Side-chain changes in a minibinder against UPF0102 protein DCE43_16810

The target is UPF0102 protein DCE43_16810 from a Planctomycetaceae bacterium.

Target sequence: MTNRRHTRLGERGEQLAERHLVKLGMTVVERRHRTRRGEIDLVCRDGATLVFVEVKTRQSNRAGAPVASITPSKQRRLSRLALAYLKHHELLDCPARFDVVSVAFTENMPEPRIDHFRDAFPATGTDCFF

Starting minibinder: MMSKDLKLRLKQTKNYLKLPPERFNARLDNILKIAKAEMKEKGASEKDIKELEKLIEELKKAHKKSPKEAKKENKKLVKFLKKFFGEKDE

Computed backbone of the complex, before any changes:
């Protein structure tokens, strides 16, 4: 319930990130993969590679450096979620990576700025190679 | 001062020396994008931006040669960025 306001901006950001990824030739496999341990914003394929995408959306009254950071704690959580996904789908031998897509809505700008950080961070806290 | 994000990425680069070139290069491209933006925000000249691009390219080339050469070039990249942002290495 408290996520309704939050979800609207996030939904716009995720839709824009998805369009960007599809324009690059990637295929969306799943949106908002939810488990009791957390959520992965997008799961995509880039050829044979499975890509776990974190979408970072913000609204600001000025332009600034792109926002790509994912805390080490969040990296570990996403790594565990991705490993669980690979195990569940029997894809442990599949090449995989993490991408971050930053979507920034700036006042006075008609178009949001999209920055894509391919292979943004390694899997951490796991035995997986990726 | 460099952002915490940029500092973290630079620290992680030394851990990635064994990655295949495609993956190593993607991570360096992320560093280039972020560093460029932060340098421009601080008034970097075109010459400063070209030097950054050169250092990134040299690190990519060194990585293909050996981990030792990549480590050497990574130190040059870090030194350049610290100098540009006025971070003291007393």
């Amino acid at each position: 319930m408290t996520n309704r306001r939050h979800t609207r901006l996030g939904e716009r950001g995720e839709q824009l990130a998805e369009r960007h990824l599809v324009k690059l030739g990637m295929t969306v496999v799943e949106r908002r993969h939810r488990t009791r341990r957390g959520e992965i914003d997008l799961v995509c394929r880039d050829g044979a590679t499975l890509v776990f995408v974190e979408v970072k959306t913000r609204q600001s009254n000025r332009a600034g450096a792109p926002v790509a950071s994912i805390t080490p704690s969040k990296q570990r959580r996403l790594s565990r979620l991705a490993l669980a996904y690979l195990k569940h789908h029997e894809l442990l031998d599949c090449p995989a990576r993490f991408d971050v897509v930053s979507v920034a809505f700036t006042e006075n700008m008609p178009e949001p700025r999209i920055d894509h950080f391919r292979d943004a961070f390694p899997a951490t806290g796991t035995d997986c190679f990726f | 001062m460099m952002s915490k994000d940029l500092k973290l990425r630079l620290k992680q680069t030394k851990n990635y020396l064994k990655l295949p070139p495609e993956r190593f290069n993607a991570r360096l491209d992320n560093i280039l994008k972020i560093a460029k933006a932060e340098m421009k925000e601080k008034g970097a000249s075109e010459k400063d931006i070209k030097e950054l691009e050169k250092l990134i390219e040299e690190l990519k080339k060194a990585h293909k040669k050996s981990p030792k050469e990549a480590k050497k070039e990574n130190k040059k990249l870090v030194k350049f960025l610290k100098k540009f942002f006025g971070e003291k290495d007393e």

All structures here are modelled, and every statement about binding is a prediction drawn from those models, not a measurement.

The first design has glutamine in place of the binder's Lys71 and glutamate in place of Lys75, two helix 4 residues with no steady hold on the target. Predicted affinity is essentially unchanged. The new side chains also stay clear of the interface, which probably explains the indifference, and the starting sequence remains the working design.

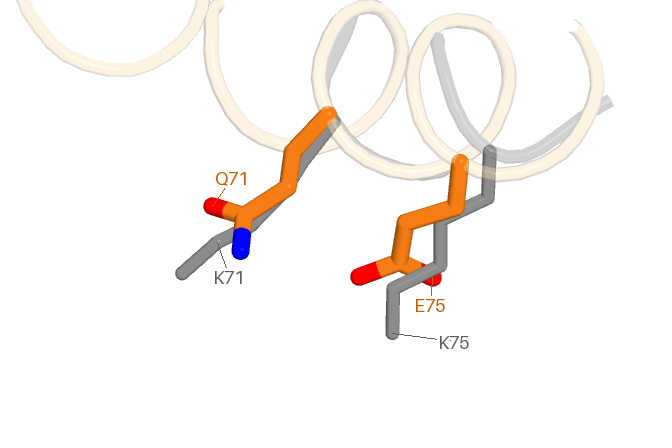
Gln71 and Glu75 replace the binder's lysines, with old side chains gray, new ones orange and no target residue (blue in the close-ups) near enough to draw. The close-ups each come from a single predicted structure, whose polar contacts are dashed; the discussion ignores those that don't recur across predictions.

In helix 2, arginine is tried in place of Lys33 and threonine in place of Ile34. Both original residues rest against the target's Phe117, and the lysine also hydrogen-bonds to the backbone of target His116. Predicted binding is weaker, and the binder cannot be placed reliably. Threonine may offer the aromatic ring too little hydrophobic surface, but the arginine could equally be responsible.

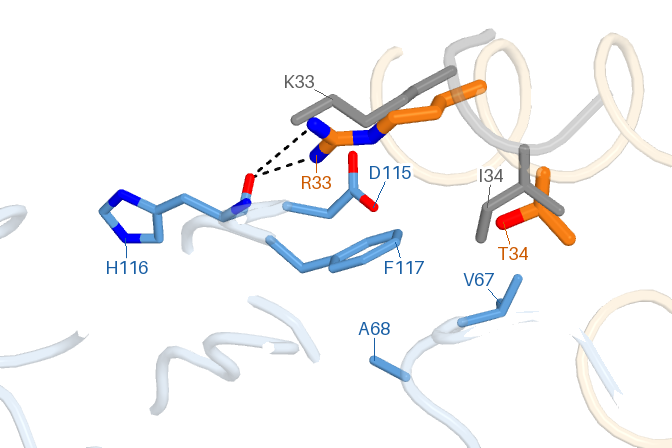
Arg33 and Thr34 in the binder, with target Asp115, His116 and Phe117.

Another design takes isoleucine in place of Asp5, tyrosine in place of Gln12 and alanine in place of Glu22. Asp5 lies against the target's Ser69, Gln12 grazes its Gln75 and Pro122, and Glu22 forms a salt bridge with its Arg118. The result is a poorer predicted binder with an uncertain orientation. Alanine cannot keep the salt bridge, though that is only one possible cause.

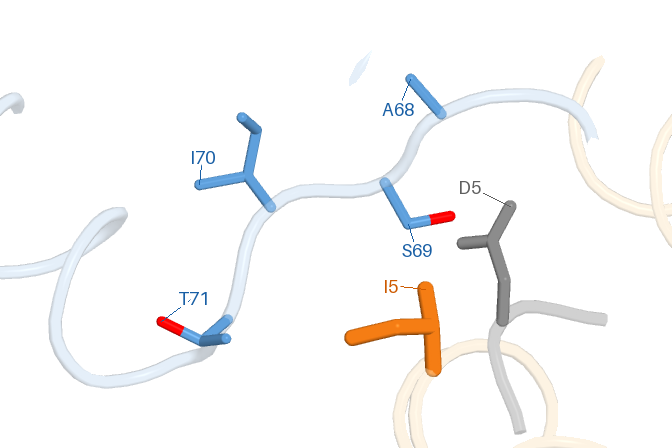
Isoleucine in place of binder Asp5, near target Ala68, Ser69 and Ile70.

Glutamate in place of Asp5 is next combined with alanine in place of Leu19 and glutamine in place of Lys33. Asp5 meets the target at Ser69 and Lys33 at His116 and Phe117, while Leu19 sits in a loop without lasting target contact. The combination is predicted to destabilize the complex. No dependable arrangement emerges from which to apportion the loss.

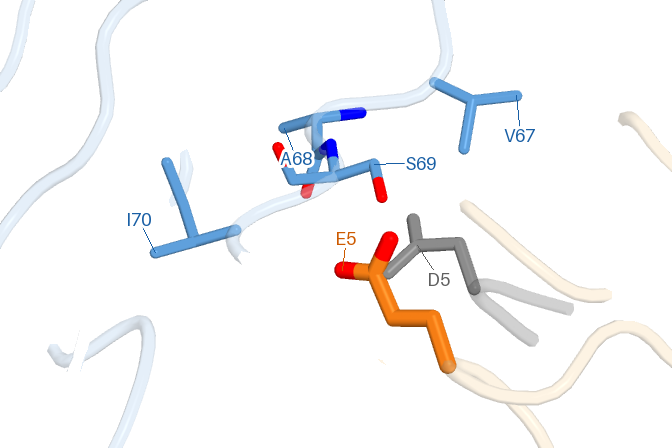
Glutamate in place of binder Asp5, with target residues Val67 to Ile70.

The following design carries leucine in place of Gln12, lysine in place of Arg27 and leucine in place of Glu38. Gln12 is at the fringe of the interface and Glu38 outside it, but Arg27 makes a salt bridge and a backbone hydrogen bond with the target's Asp119 and leans on its Pro122. Predicted affinity falls, and the model leaves the binder's position unresolved. Lysine keeps the charge but may not reproduce arginine's bonding geometry, and either leucine could contribute.

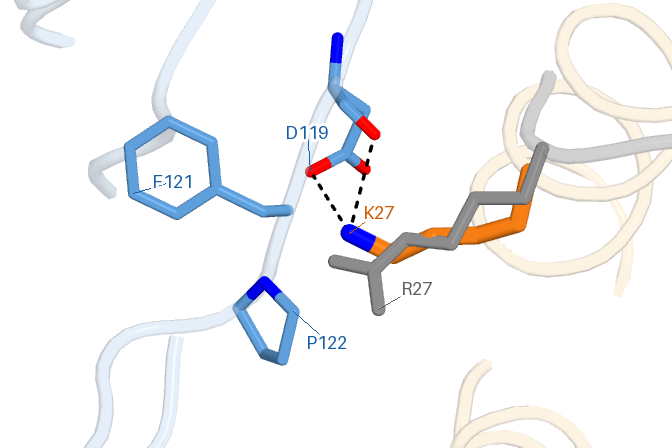
Lysine in place of binder Arg27, beside target Asp119, Phe121 and Pro122.

Glutamate in place of Asp5, the helix 1 neighbour of target Ser69, is then tested alone. It scores below the working design in predicted binding, without a trustworthy model of the complex. In this background one extra methylene is enough to hurt, and no contacts are available to explain why.

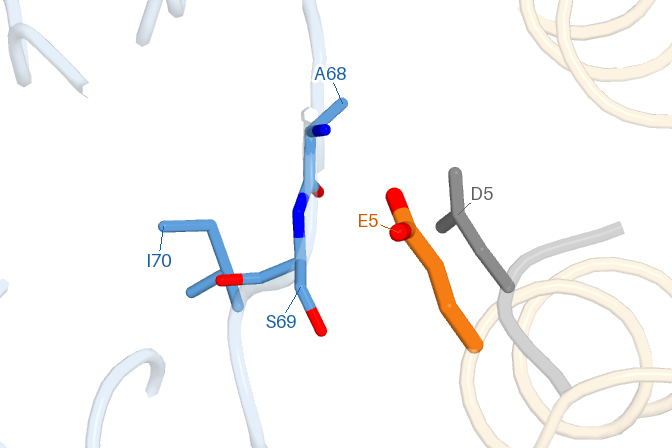
Glutamate in place of binder Asp5, next to target Ala68, Ser69 and Ile70.

Lysine is introduced in place of both Arg9 and Gln12 in helix 1. The arginine only brushes the target's Ala68 and Ala120, as the glutamine does its Gln75 and Pro122. Predicted binding holds about level. Neither lysine engages the target consistently, suggesting that such marginal contacts are worth little at this stage. The starting sequence is still the working design.

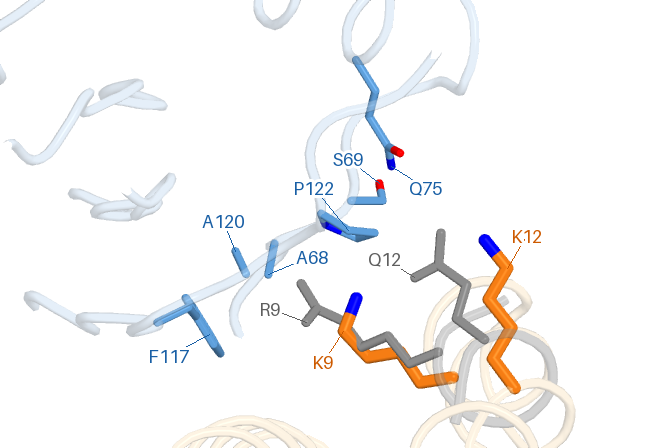
Lys9 and Lys12 in the binder, with target residues including Ala68, Gln75, Ala120 and Pro122.

The next design pairs glutamate in place of Asp5 with phenylalanine in place of Arg27, altering the residue beside target Ser69 and the one that bonds to target Asp119 and touches Pro122. Predicted affinity rises sharply, and this becomes the working design. Phe27 gives up the arginine's polar bonds and settles on the target's Ala120, while Glu5 adds a hydrogen bond to the Ser69 backbone. Binder Leu8 now reaches target Pro72, and Gln12 hydrogen-bonds to Gln75 and lies against Pro122, although Lys33 loses its bond to His116. Since Glu5 alone is unfavorable, the phenylalanine makes the difference in this pairing. Its ring plausibly covers a small nonpolar patch and lets helix 1 seat more closely.

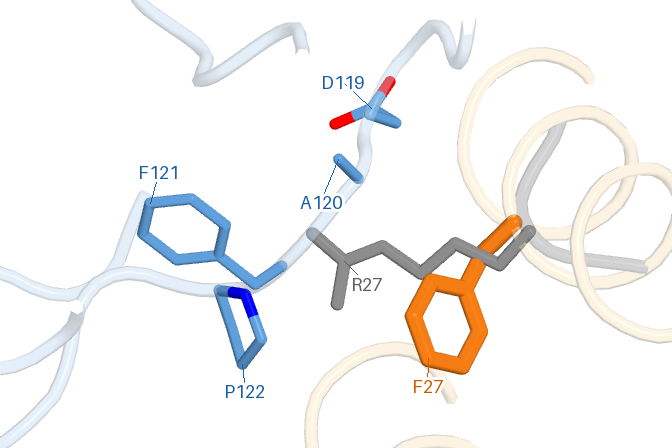
Phenylalanine in place of binder Arg27, with target residues Asp119 to Pro122.

From this new base come aspartate in place of Glu5, aspartate in place of Tyr16 and methionine in place of Phe27. Glu5 bonds to target Ser69 and Phe27 covers Ala120. Tyr16 lies across target Asp119, Phe121 and Pro122, hydrogen-bonding to the backbone of the first two. Predicted binding is much weaker. Asp5 still touches Ser69, without the hydrogen bond, but Asp16 and Met27 both disengage, and Arg9 and Gln12 lose their target contacts. New contacts from binder Lys33 to target His116, and from Glu41 to Gly64 and Ala65, do not compensate. Removing both aromatic rings from the same target loop is the likeliest cause.

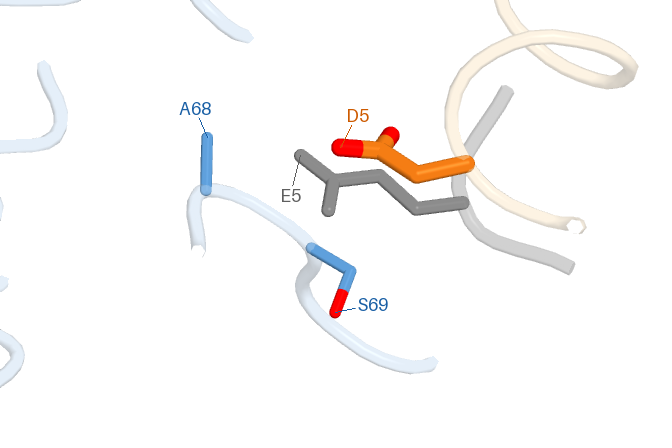
Aspartate in place of binder Glu5, beside target Ala68 and Ser69.

Lysine in place of Arg9 is tried together with tyrosine in place of Arg23. In the working design Arg9 hydrogen-bonds to the backbone of target Ala120, and Arg23, in helix 2, lies against Asp119 and forms a salt bridge with it. The pair is predicted to destabilize the complex severely, and no binding mode is well supported. Suspicion falls on the tyrosine, since lysine can still donate a hydrogen bond whereas a neutral ring cannot balance the aspartate's charge.

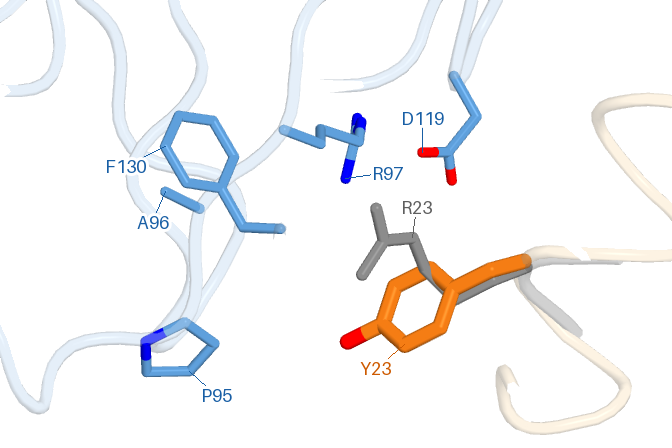
Tyrosine in place of binder Arg23, overlaid on the earlier pose near target Ala96, Arg97, Asp119 and Phe130.

A single change puts leucine in place of Glu5, which touches target Ser69 and hydrogen-bonds to its backbone. This is a far poorer predicted binder, which the model cannot position with confidence. Leucine has no way to accept a hydrogen bond, so it probably leaves the loop's backbone amide without a partner.

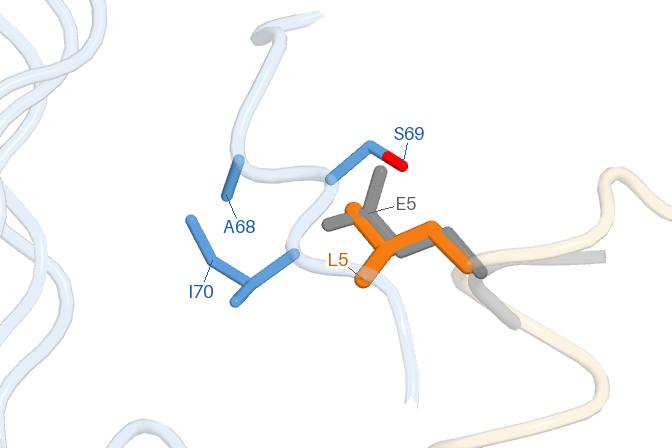
Leucine in place of binder Glu5, overlaid on the earlier pose with target Ala68, Ser69 and Ile70.

Further along helix 1, a design has leucine in place of Arg9 and alanine in place of Gln12. The former bonds to the target's Ala120 backbone, and the latter bonds to its Gln75 and rests on Pro122. Predicted affinity falls steeply. Neither replacement keeps hold of the target, and binder Asn30 loses its bond to the Asp119 backbone, although Glu5 and Leu8 gain contacts around target Val67 and Ser69. These positions appear to need polar tips on long side chains, but their separate contributions are unknown.

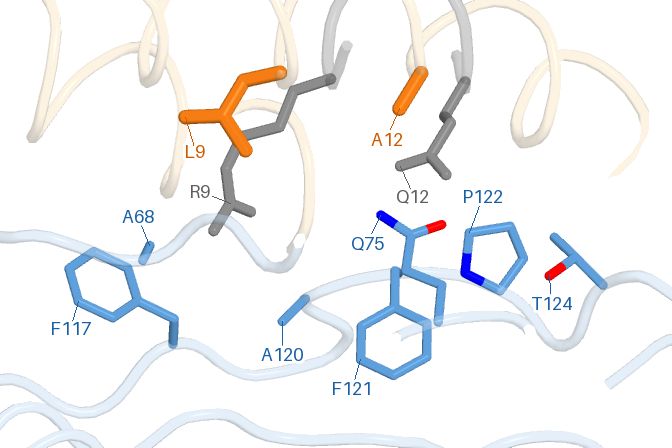
Leu9 and Ala12 in the binder, with target residues including Gln75, Ala120, Phe121 and Pro122.

Leucine in place of Tyr16 is accompanied by glutamate in place of Phe85. The tyrosine spans target Asp119, Phe121 and Pro122, while Phe85, in helix 4, has no regular target contact. The design scores far below the working design in predicted binding, and its placement is doubtful. Leucine may be a poor substitute for a flat ring, or a charge at position 85 may disturb the binder's own fold.

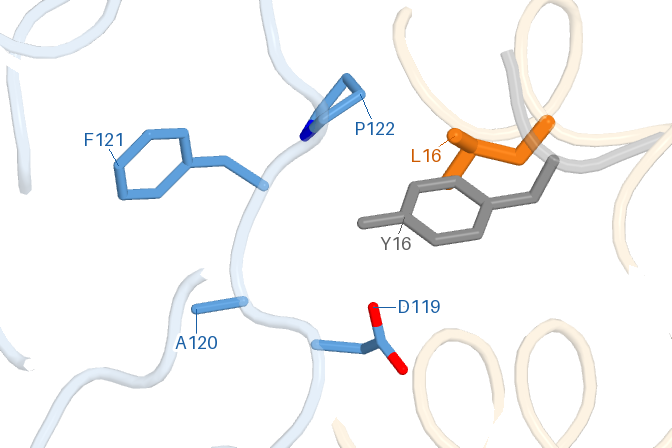
Leucine in place of binder Tyr16, overlaid on the earlier pose with target residues Asp119 to Pro122.

Phenylalanine in place of Leu8 alters only the helix 1 side chain that meets the target's Pro72. Predicted binding is far weaker, and no reliable structure of the complex results. Both residues are hydrophobic, so shape is the probable issue: the larger, rigid ring may not fit where leucine does.

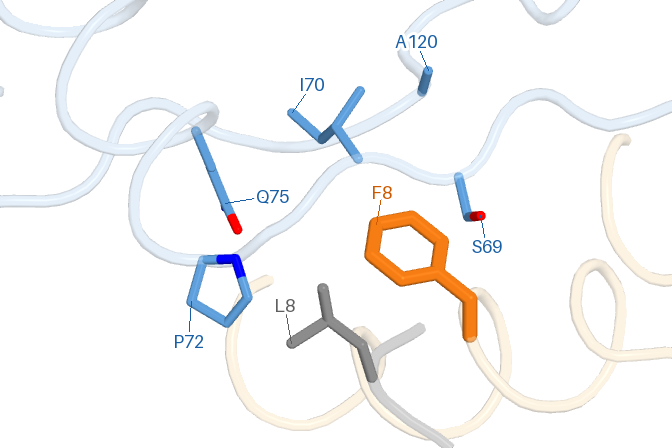
Phenylalanine in place of binder Leu8, near target Ser69, Ile70, Pro72 and Gln75.

In helix 2, asparagine is tested in place of Ala26, whose methyl group touches the target's Arg118. The change is predicted to stabilize the complex and is carried into the working design. Asn26 keeps the Arg118 contact and extends to target Asp119, with which it forms a hydrogen bond. A small amide seems well suited here, adding a donor for the aspartate without displacing the existing contact.

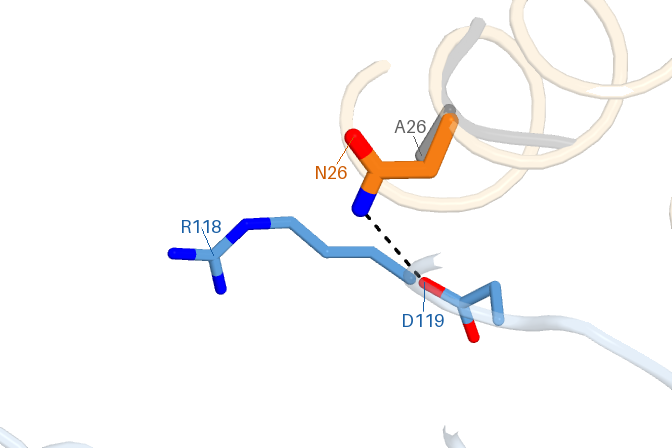
Asparagine in place of binder Ala26, with target Arg118 and Asp119.

Asparagine is also tried in place of Glu5 and Gln12. Glu5 now lies against target Ala68 and Ser69 and bonds to the Ser69 backbone, while Gln12 bonds to Gln75 and touches Pro122. Predicted affinity falls a long way. Asn5 retains only a contact with Ser69, Asn12 scarcely reaches its partners, and binder Phe27 comes off target Ala120. Position 12 plausibly needs glutamine's length, and a neutral amide at position 5 may be a weaker acceptor than a carboxylate.

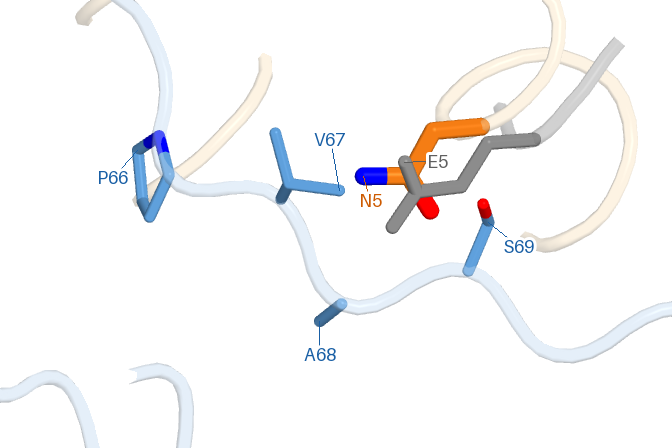
Asparagine in place of binder Glu5, with target residues Pro66 to Ser69.

A further design combines aspartate in place of Glu5, lysine in place of Arg9 and phenylalanine in place of Tyr16. The outgoing residues hydrogen-bond to the target backbone at Ser69, at Ala120, and at Asp119 and Phe121, respectively. Predicted binding is stronger, and all three changes are kept. Asp5 bonds to the backbone of both Ala68 and Ser69, Lys9 preserves the bond to Ala120, and Phe16 still covers Asp119, Phe121 and Pro122 without tyrosine's hydrogen bonds. Binder Lys33 and Ala37 gain contacts with target Asp115 and Pro66, respectively. No one change can be credited, but the ring at position 16 seems to matter more than its hydroxyl, and the shorter acid may fit the loop more snugly.

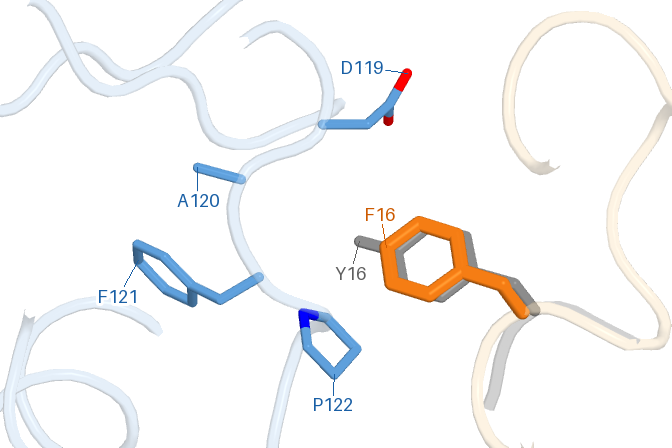
Phenylalanine in place of binder Tyr16, with target residues Asp119 to Pro122.

This design is the best overall and a far better predicted binder than the start, with a confidently modelled interface. It differs from the starting sequence by Lys9, Phe16, Asn26 and Phe27, position 5 having returned to aspartate.

Final sequence: MMSKDLKLKLKQTKNFLKLPPERFNNFLDNILKIAKAEMKEKGASEKDIKELEKLIEELKKAHKKSPKEAKKENKKLVKFLKKFFGEKDE

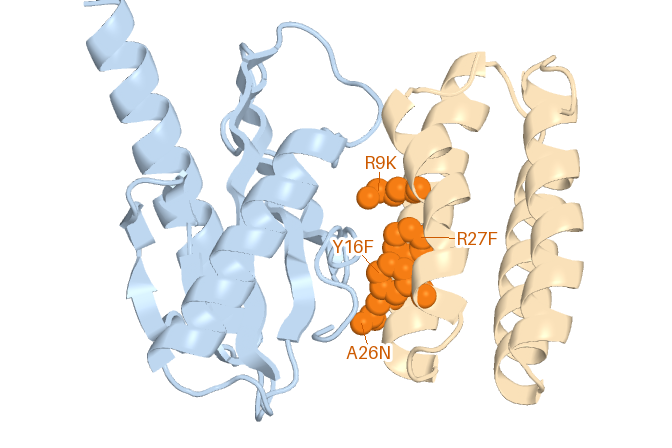
The final complex, with the target pale blue, the binder pale orange and side chains that differ from the start shown as orange spheres.

Against this target, the predictions favor a binder whose first two helices enclose the loop from Asp119 to Pro122. Aromatic rings at binder positions 16 and 27 cover the loop, while a basic residue at position 9 bonds to the Ala120 backbone. The target's Asp119 is best met by Arg23 for a salt bridge and Asn26 for a hydrogen bond. Farther along helix 2, Asn30 bonds to the target backbone and joins Lys33 and Ile34 around target Phe117, with Lys33 also pairing with Asp115 and Ala37 touching Ala65 and Pro66. On helix 1, the models prefer an acid at position 5 for the backbone of target Ala68 and Ser69, leucine at position 8 for Pro72, and glutamine at position 12 for Gln75. Whether aspartate or glutamate serves better at position 5 appears to depend on the surrounding sequence.

The clearest things to avoid, each tested alone, are leucine at position 5 and phenylalanine at position 8. Combined changes also argue, less directly, against removing the rings at 16 and 27, shortening Gln12, making position 9 nonpolar or giving up the charge at 23. Changes at positions 71 and 75, away from the target, offer no predicted gain.